Interviewer: The target is an Rrf2 family transcriptional regulator from Eubacteriales Family XIII. Incertae Sedis.

Target sequence: MKISTRGRYAIREMVDLAQHGDNNYTPLKEIAERQDISEKYLESITKVLVREGLLIGKRGKNGGYKLSRDPYAYTVWDVLSILEADDLAPVACLEPDSEKCPRADKCPTVSMWKEWGHLTEEYFSSITIGQLADLPQPFFEGAYI

Starting binder: NPELTEEELYIKQVRADAKIFFRLVQKMRRGGELSREEKEFMRNFLRKYGDELAAESPSHARRFARVRARLAQ

A model of the two together, with the target as the first chain:
Amino acid sequence: MKISTRGRYAIREMVDLAQHGDNNYTPLKEIAERQDISEKYLESITKVLVREGLLIGKRGKNGGYKLSRDPYAYTVWDVLSILEADDLAPVACLEPDSEKCPRADKCPTVSMWKEWGHLTEEYFSSITIGQLADLPQPFFEGAYI
Amino acid sequence: NPELTEEELYIKQVRADAKIFFRLVQKMRRGGELSREEKEFMRNFLRKYGDELAAESPSHARRFARVRARLAQ
Repeated sequence: MKISTRGRYAIREMVDLAQHGDNNYTPLKEIAERQDISEKYLESITKVLVREGLLIGKRGKNGGYKLSRDPYAYTVWDVLSILEADDLAPVACLEPDSEKCPRADKCPTVSMWKEWGHLTEEYFSSITIGQLADLPQPFFEGAYI
Repeated sequence: NPELTEEELYIKQVRADAKIFFRLVQKMRRGGELSREEKEFMRNFLRKYGDELAAESPSHARRFARVRARLAQ
């Protein structure tokens, strides 16, 4: 499983808005500059986030973008599921809407991949944009012990 | 706070309480024991805000159901 640049940048954009937006509209250029992401590329991500209801856009002089909900209302899994779709499956035969693998009945590893997929989903579902924005790094300190 | 709308005040309150709630979720995930006061805080949070936070988050809907079940024991 590989998290794309698109997915990573979507998370960074939403965290930036939670940290710096203060419930106001933030111009895309400001987000792009803080995050060192090209404005054009960020715009393509932002359009998806607005279409899916995660961000609200406003045109005009004082326009920009803001989160549509409290930062703790978004899990990392929810955001990645929108941006990555089938790319979150650990292997091709576990992708949504995939045809059945012809070797499924004889593959000794499929249960292992399913469990890894469930562990990954549980992990990303335990992390919210608000947690990432409000920083404590101790949030991760004991997670693997 | 004369310059904040009622909506803006609500948003700030939810964010403040959610910070504590999700820290306690992580404590539970690590196998930590919650005090009586921590359990009561989590119950109150879910009663006040749980449905709203889960409304457009399948991840939260599943997690909050598990937390409610564990707090009922």

Designer: Every structure and binding effect here is a model's prediction, not a measurement.

Interviewer: Does R23H/L53E make this a weaker binder?

Designer: Yes, it is predicted to be much weaker, with no reliable docked position. Binder R23 has no lasting contact, while L53, in helix 2, rests against target A73. Glutamate there may put a charge near target D70, but either replacement could be responsible.

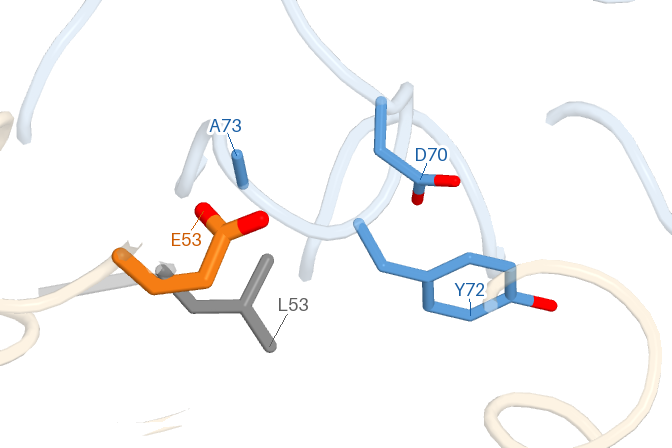
L53E laid onto the parent's pose near target D70, Y72 and A73, with the old side chain gray, the new one orange and target residues blue. In every panel, a dashed line is a polar contact in that particular model; only those that persist from model to model count as bonds in the text.

Interviewer: Could A18T/H60L give a tighter hold?

Designer: No, the modelled hold is far looser, and the binder's placement becomes uncertain. Binder A18, in helix 1, touches target Y72. H60, in helix 3, hydrogen-bonds to that tyrosine's backbone and lies against target A73 and T75. Leucine cannot make that bond, and threonine may crowd the ring.

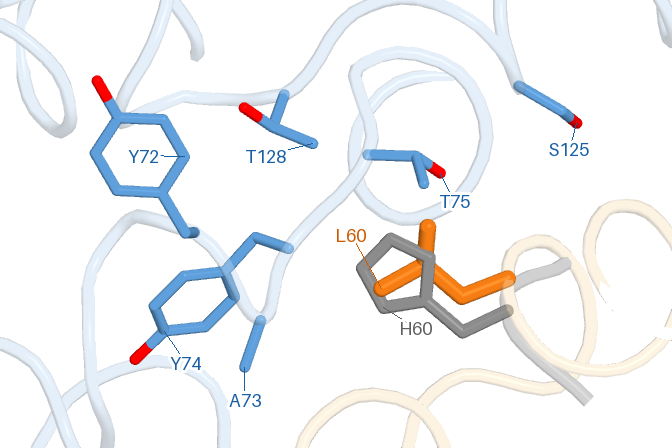
H60L near target Y72, A73 and T75.

Interviewer: Would you keep F22A/E56R or drop it?

Designer: Drop it; predicted binding suffers badly and no convincing complex forms. Binder F22, in helix 1, nestles against target Y72, T128 and Q131, a surface alanine is too small to cover. Binder loop residue E56 also gives up its salt bridge to target R69, so the blame is hard to assign.

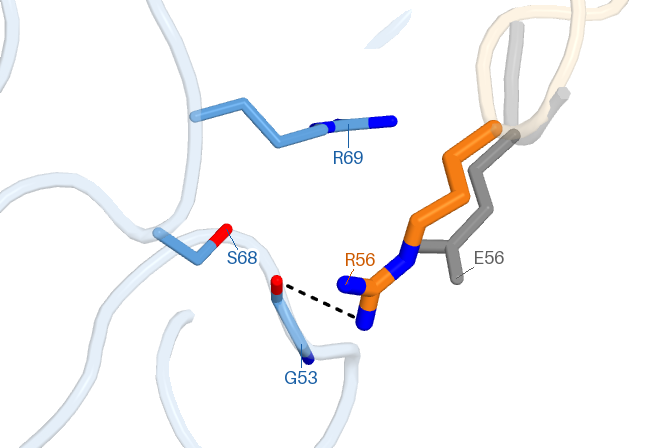
E56R near target S68 and R69.

Interviewer: Is F22Y/Q26G worth pursuing?

Designer: No, it is expected to bind far worse, without a dependable pose. Tyrosine adds a hydroxyl to the binder's ring. One turn along, glycine removes the hydrogen bond from binder Q26 to the backbone of target S126, and might loosen helix 1.

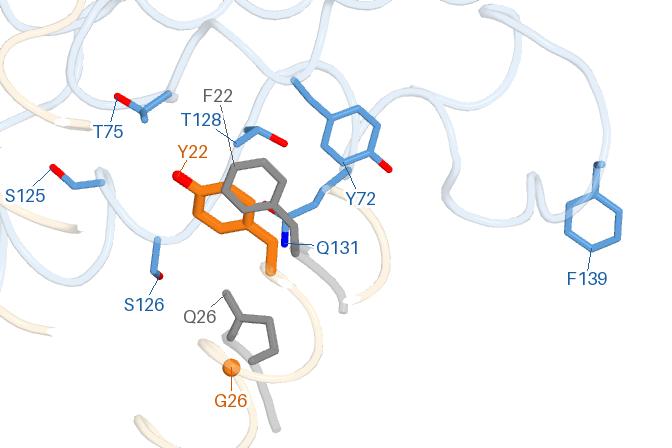
F22Y/Q26G near target Y72, S126, T128 and Q131.

Interviewer: Estimate how F22L/E56F affects binding.

Designer: It likely impairs it severely; the model cannot place the binder with confidence. Leucine stays hydrophobic but lacks the flat face binder F22 offers around target Y72, and phenylalanine cannot pair with target R69. Again, the two effects are inseparable.

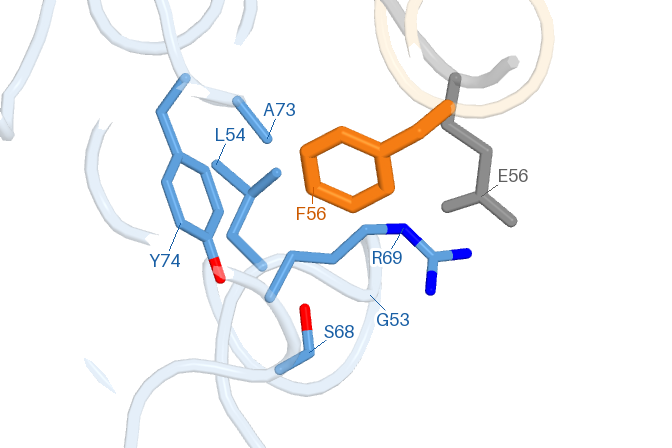
E56F near target R69, A73 and Y74.

Interviewer: Does S59L alone weaken binding?

Designer: Yes, drastically in the prediction, leaving no credible pose. Binder S59, early in helix 3, hydrogen-bonds to target T75, D78 and S125. Leucine has no hydroxyl and is probably too large for that polar niche. The starting design remains the parent sequence.

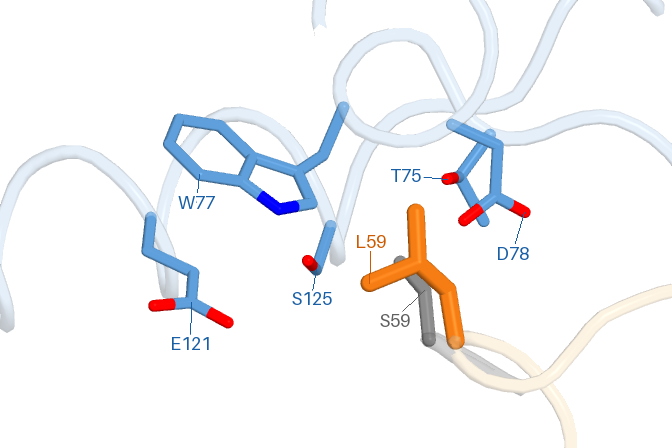
S59L laid onto the parent's pose near target T75, D78 and S125.

Interviewer: Could E3N/R63N tighten the hold?

Designer: Yes, the computed hold is tighter, and this becomes the parent sequence. Binder position 3, in a loop, has no stable contact either way. In helix 3, R63 trades its salt bridge and hydrogen bond with target E122 for asparagine's packing against target S125 and S126. Binder S59 gains contact with target W77, and binder R66 shifts its salt bridge from target E122 to E121. The shorter side chain may let this helix seat better, though neither replacement appears alone.

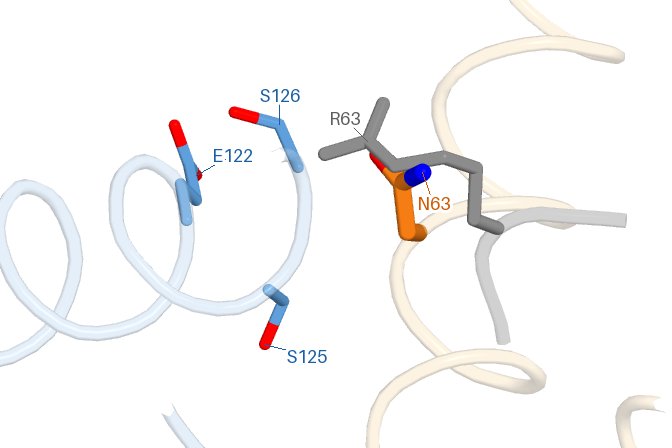
R63N near target E122, S125 and S126.

Interviewer: Keep or drop R62Y?

Designer: Drop it; modelled binding declines. Binder R62, in helix 3, lies against target E121. Tyrosine touches both E121 and E122, and binder R66's salt bridge returns to E122. I infer that a positive charge suits this acidic patch better than a broader, neutral contact.

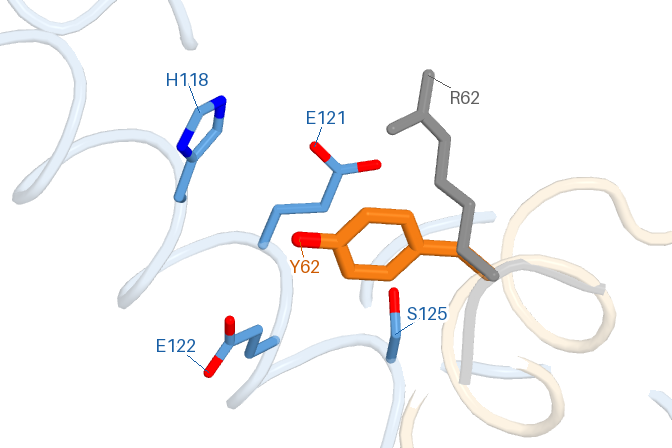
R62Y near target E121 and E122.

Interviewer: Does K19V/F22Y merit pursuing?

Designer: No, it is predicted to bind worse. Binder K19, in helix 1, leans on target D134, whereas valine only grazes Y72, D134 and L135. Tyrosine keeps all of F22's partners, but binder H60 loses its hydrogen bond to target Y72 and its contact with A73. The pair may shift the binder slightly out of register.

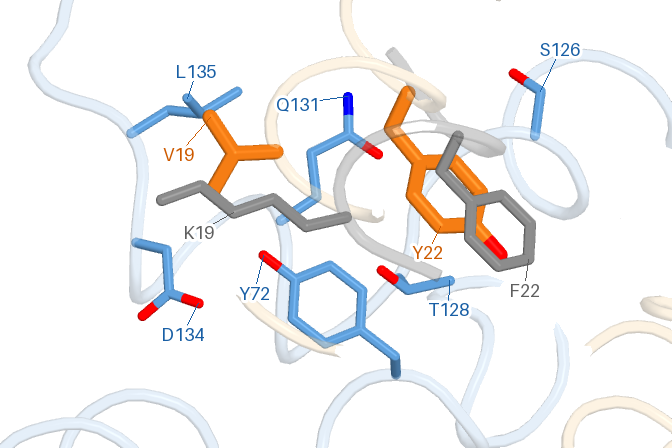
K19V/F22Y near target Y72, T128, Q131 and D134.

Interviewer: What is your estimate for V14M?

Designer: It likely improves binding, so it joins the parent sequence. Binder V14, in helix 1, makes no consistent contact in the parent, while methionine reaches target D70 and Y72. Its longer, flexible chain plausibly fills space at the edge of the interface. Binder K19 also gains a salt bridge to target D134, although Q26 loses its bond to the target S126 backbone.

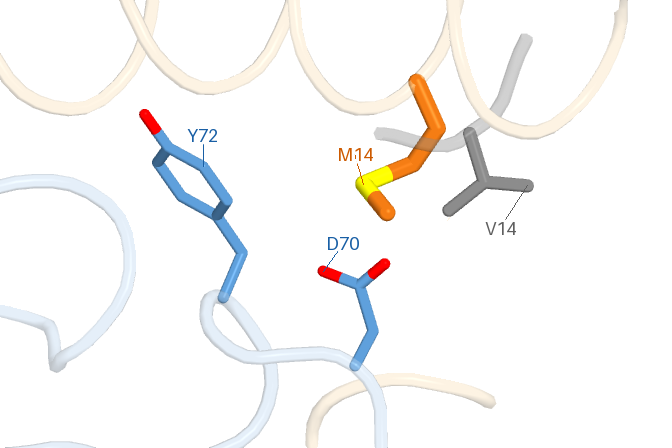
V14M near target D70 and Y72.

Interviewer: Might R15Q/S59D be a weaker binder?

Designer: Yes, far weaker by prediction, with no settled binding mode. Binder R15, in helix 1, forms a salt bridge with target D70 and rests on Y72; glutamine removes the charge. Aspartate at binder position 59 brings a negative charge beside target D78. Either could hurt.

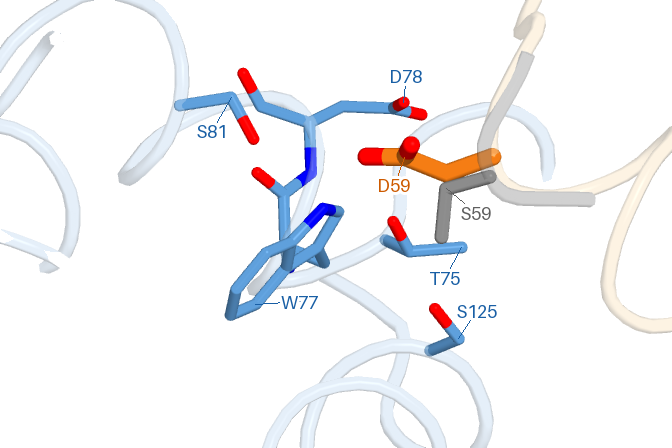
S59D laid onto the parent's pose near target T75, D78 and S125.

Interviewer: Could S57N/S59T grip more tightly?

Designer: No, the predicted grip is much looser. In the binder's loop, asparagine keeps S57's hydrogen bond to target D78 and adds one to the A73 backbone. Threonine bonds to target D78 but loses serine's bonds to T75 and S125, and binder H60 slips off T75. Even one extra methyl may disturb this niche, though the asparagine could contribute.

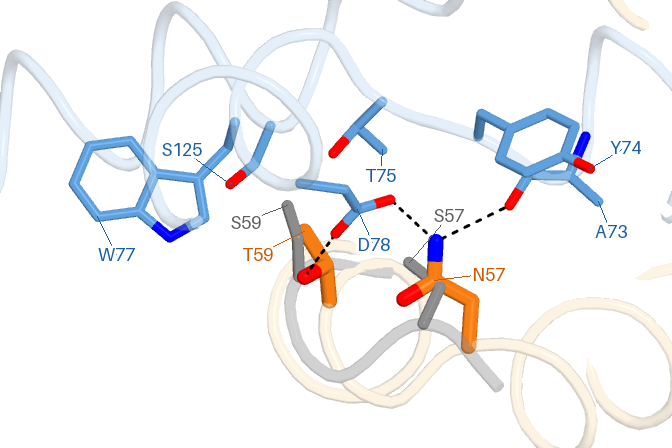
S57N/S59T near target A73, T75, D78 and S125.

Interviewer: Would you keep Y10R/E56K?

Designer: Keep it; predicted binding improves, making this the parent sequence. Binder position 10, in helix 1, stays without a regular partner. At 56, the salt bridge to target R69 gives way to a hydrogen bond from the binder's backbone, so that charge pair appears dispensable. Both replacements add positive charge, which might suit this acidic target face, but the contacts do not explain the gain.

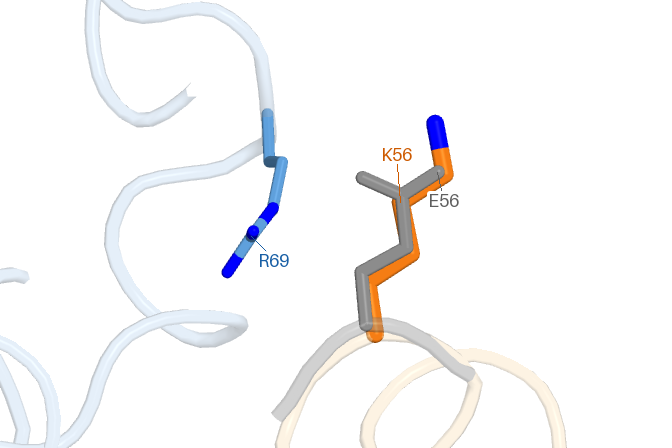
E56K near target R69.

Interviewer: Is R15Y/P58V worth taking further?

Designer: No, its computed binding is far worse. Tyrosine touches target D70, Y72 and A73 but cannot form arginine's salt bridge with D70. Binder P58 only brushes target D78, and valine makes no steady contact. Losing the charge could matter, as could losing a proline that may help start helix 3.

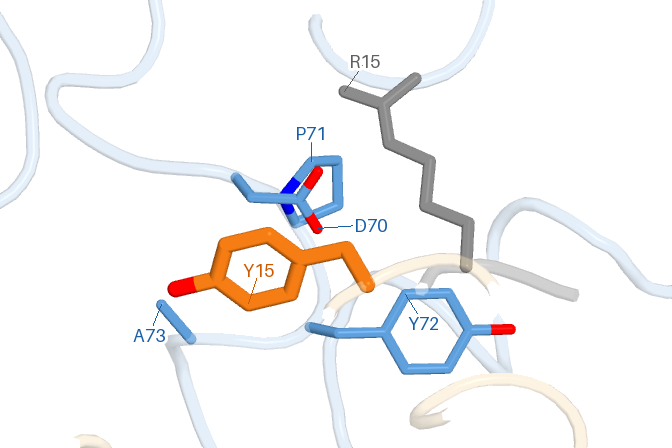
R15Y near target D70, Y72 and A73.

Interviewer: Does A18G/R23V improve, impair or maintain binding?

Designer: It likely impairs it greatly. Without alanine's methyl, binder position 18 scarcely meets target Y72, and valine at 23 adds only a glancing touch on target F139. Glycine may both leave a gap and destabilize helix 1.

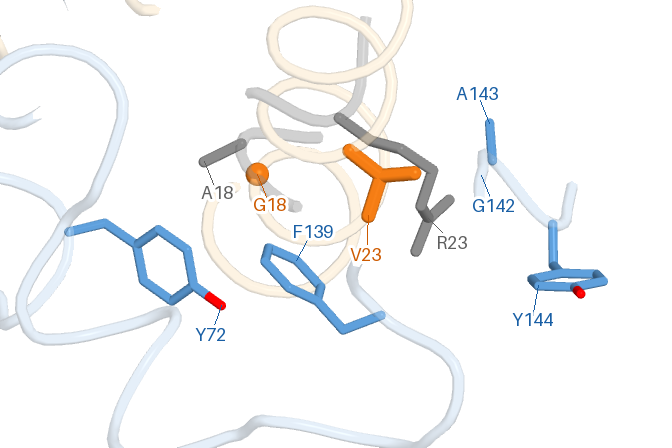
A18G/R23V near target Y72 and F139.

Interviewer: And is A18G/K56Q a weaker binder?

Designer: Yes, much weaker in the model. Glutamine keeps the backbone bond to target R69 and adds contact with A73, while glycine again all but loses target Y72. Two poor designs sharing A18G make it the suspect, though it never appears alone.

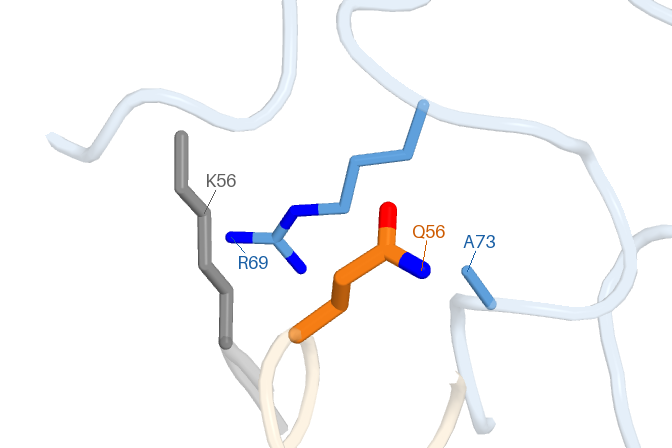
K56Q near target R69 and A73.

Interviewer: Could F22L/S59N strengthen the hold?

Designer: No, the expected hold is far looser, with no trustworthy pose. Leucine removes the binder's ring beside target Y72. Asparagine is polar, but may be too large to reproduce serine's bonds to target T75 and S125.

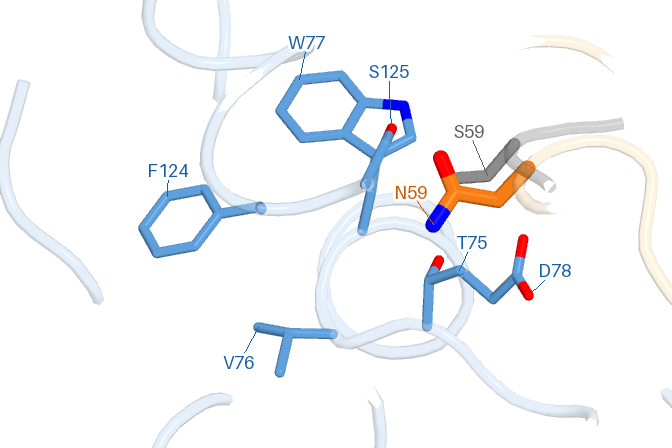
S59N laid onto the parent's pose near target T75, W77 and S125.

Interviewer: Which design comes out best overall?

Designer: The one carrying E3N/Y10R/V14M/E56K/R63N. It is predicted to bind far better than the start, with a confidently modelled interface.

Final binder: NPNLTEEELRIKQMRADAKIFFRLVQKMRRGGELSREEKEFMRNFLRKYGDELAAKSPSHARNFARVRARLAQ

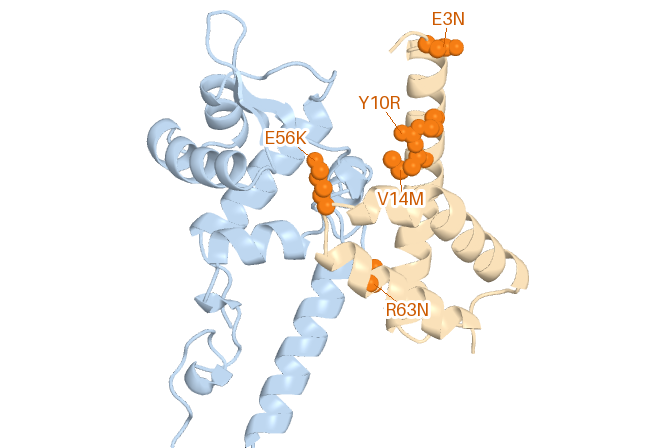
The final complex, with the target pale blue, the binder pale orange and side chains that differ from the start as orange spheres.

Interviewer: What does this target want from a binder?

Designer: The predictions favor two anchors. One surrounds target Y72 and D70, using a long hydrophobic M14, a positive R15, a small A18 and an aromatic F22 from the binder, with L53 against target A73. The other is polar: binder S59 bonds to target T75 and S125, S57 to D78, and H60 to the Y72 backbone. Beside these, the models favor a positive binder R62 facing target E121 and, less certainly, a compact N63 against target S125. Binder position 56 does not need to be acidic.

They argue against anything larger than serine at binder position 59, a neutral ring at 62, glycine at 18, and losing the phenylalanine at 22 or the charge at 15. Only the first two warnings have support from single replacements; the rest come from pairs.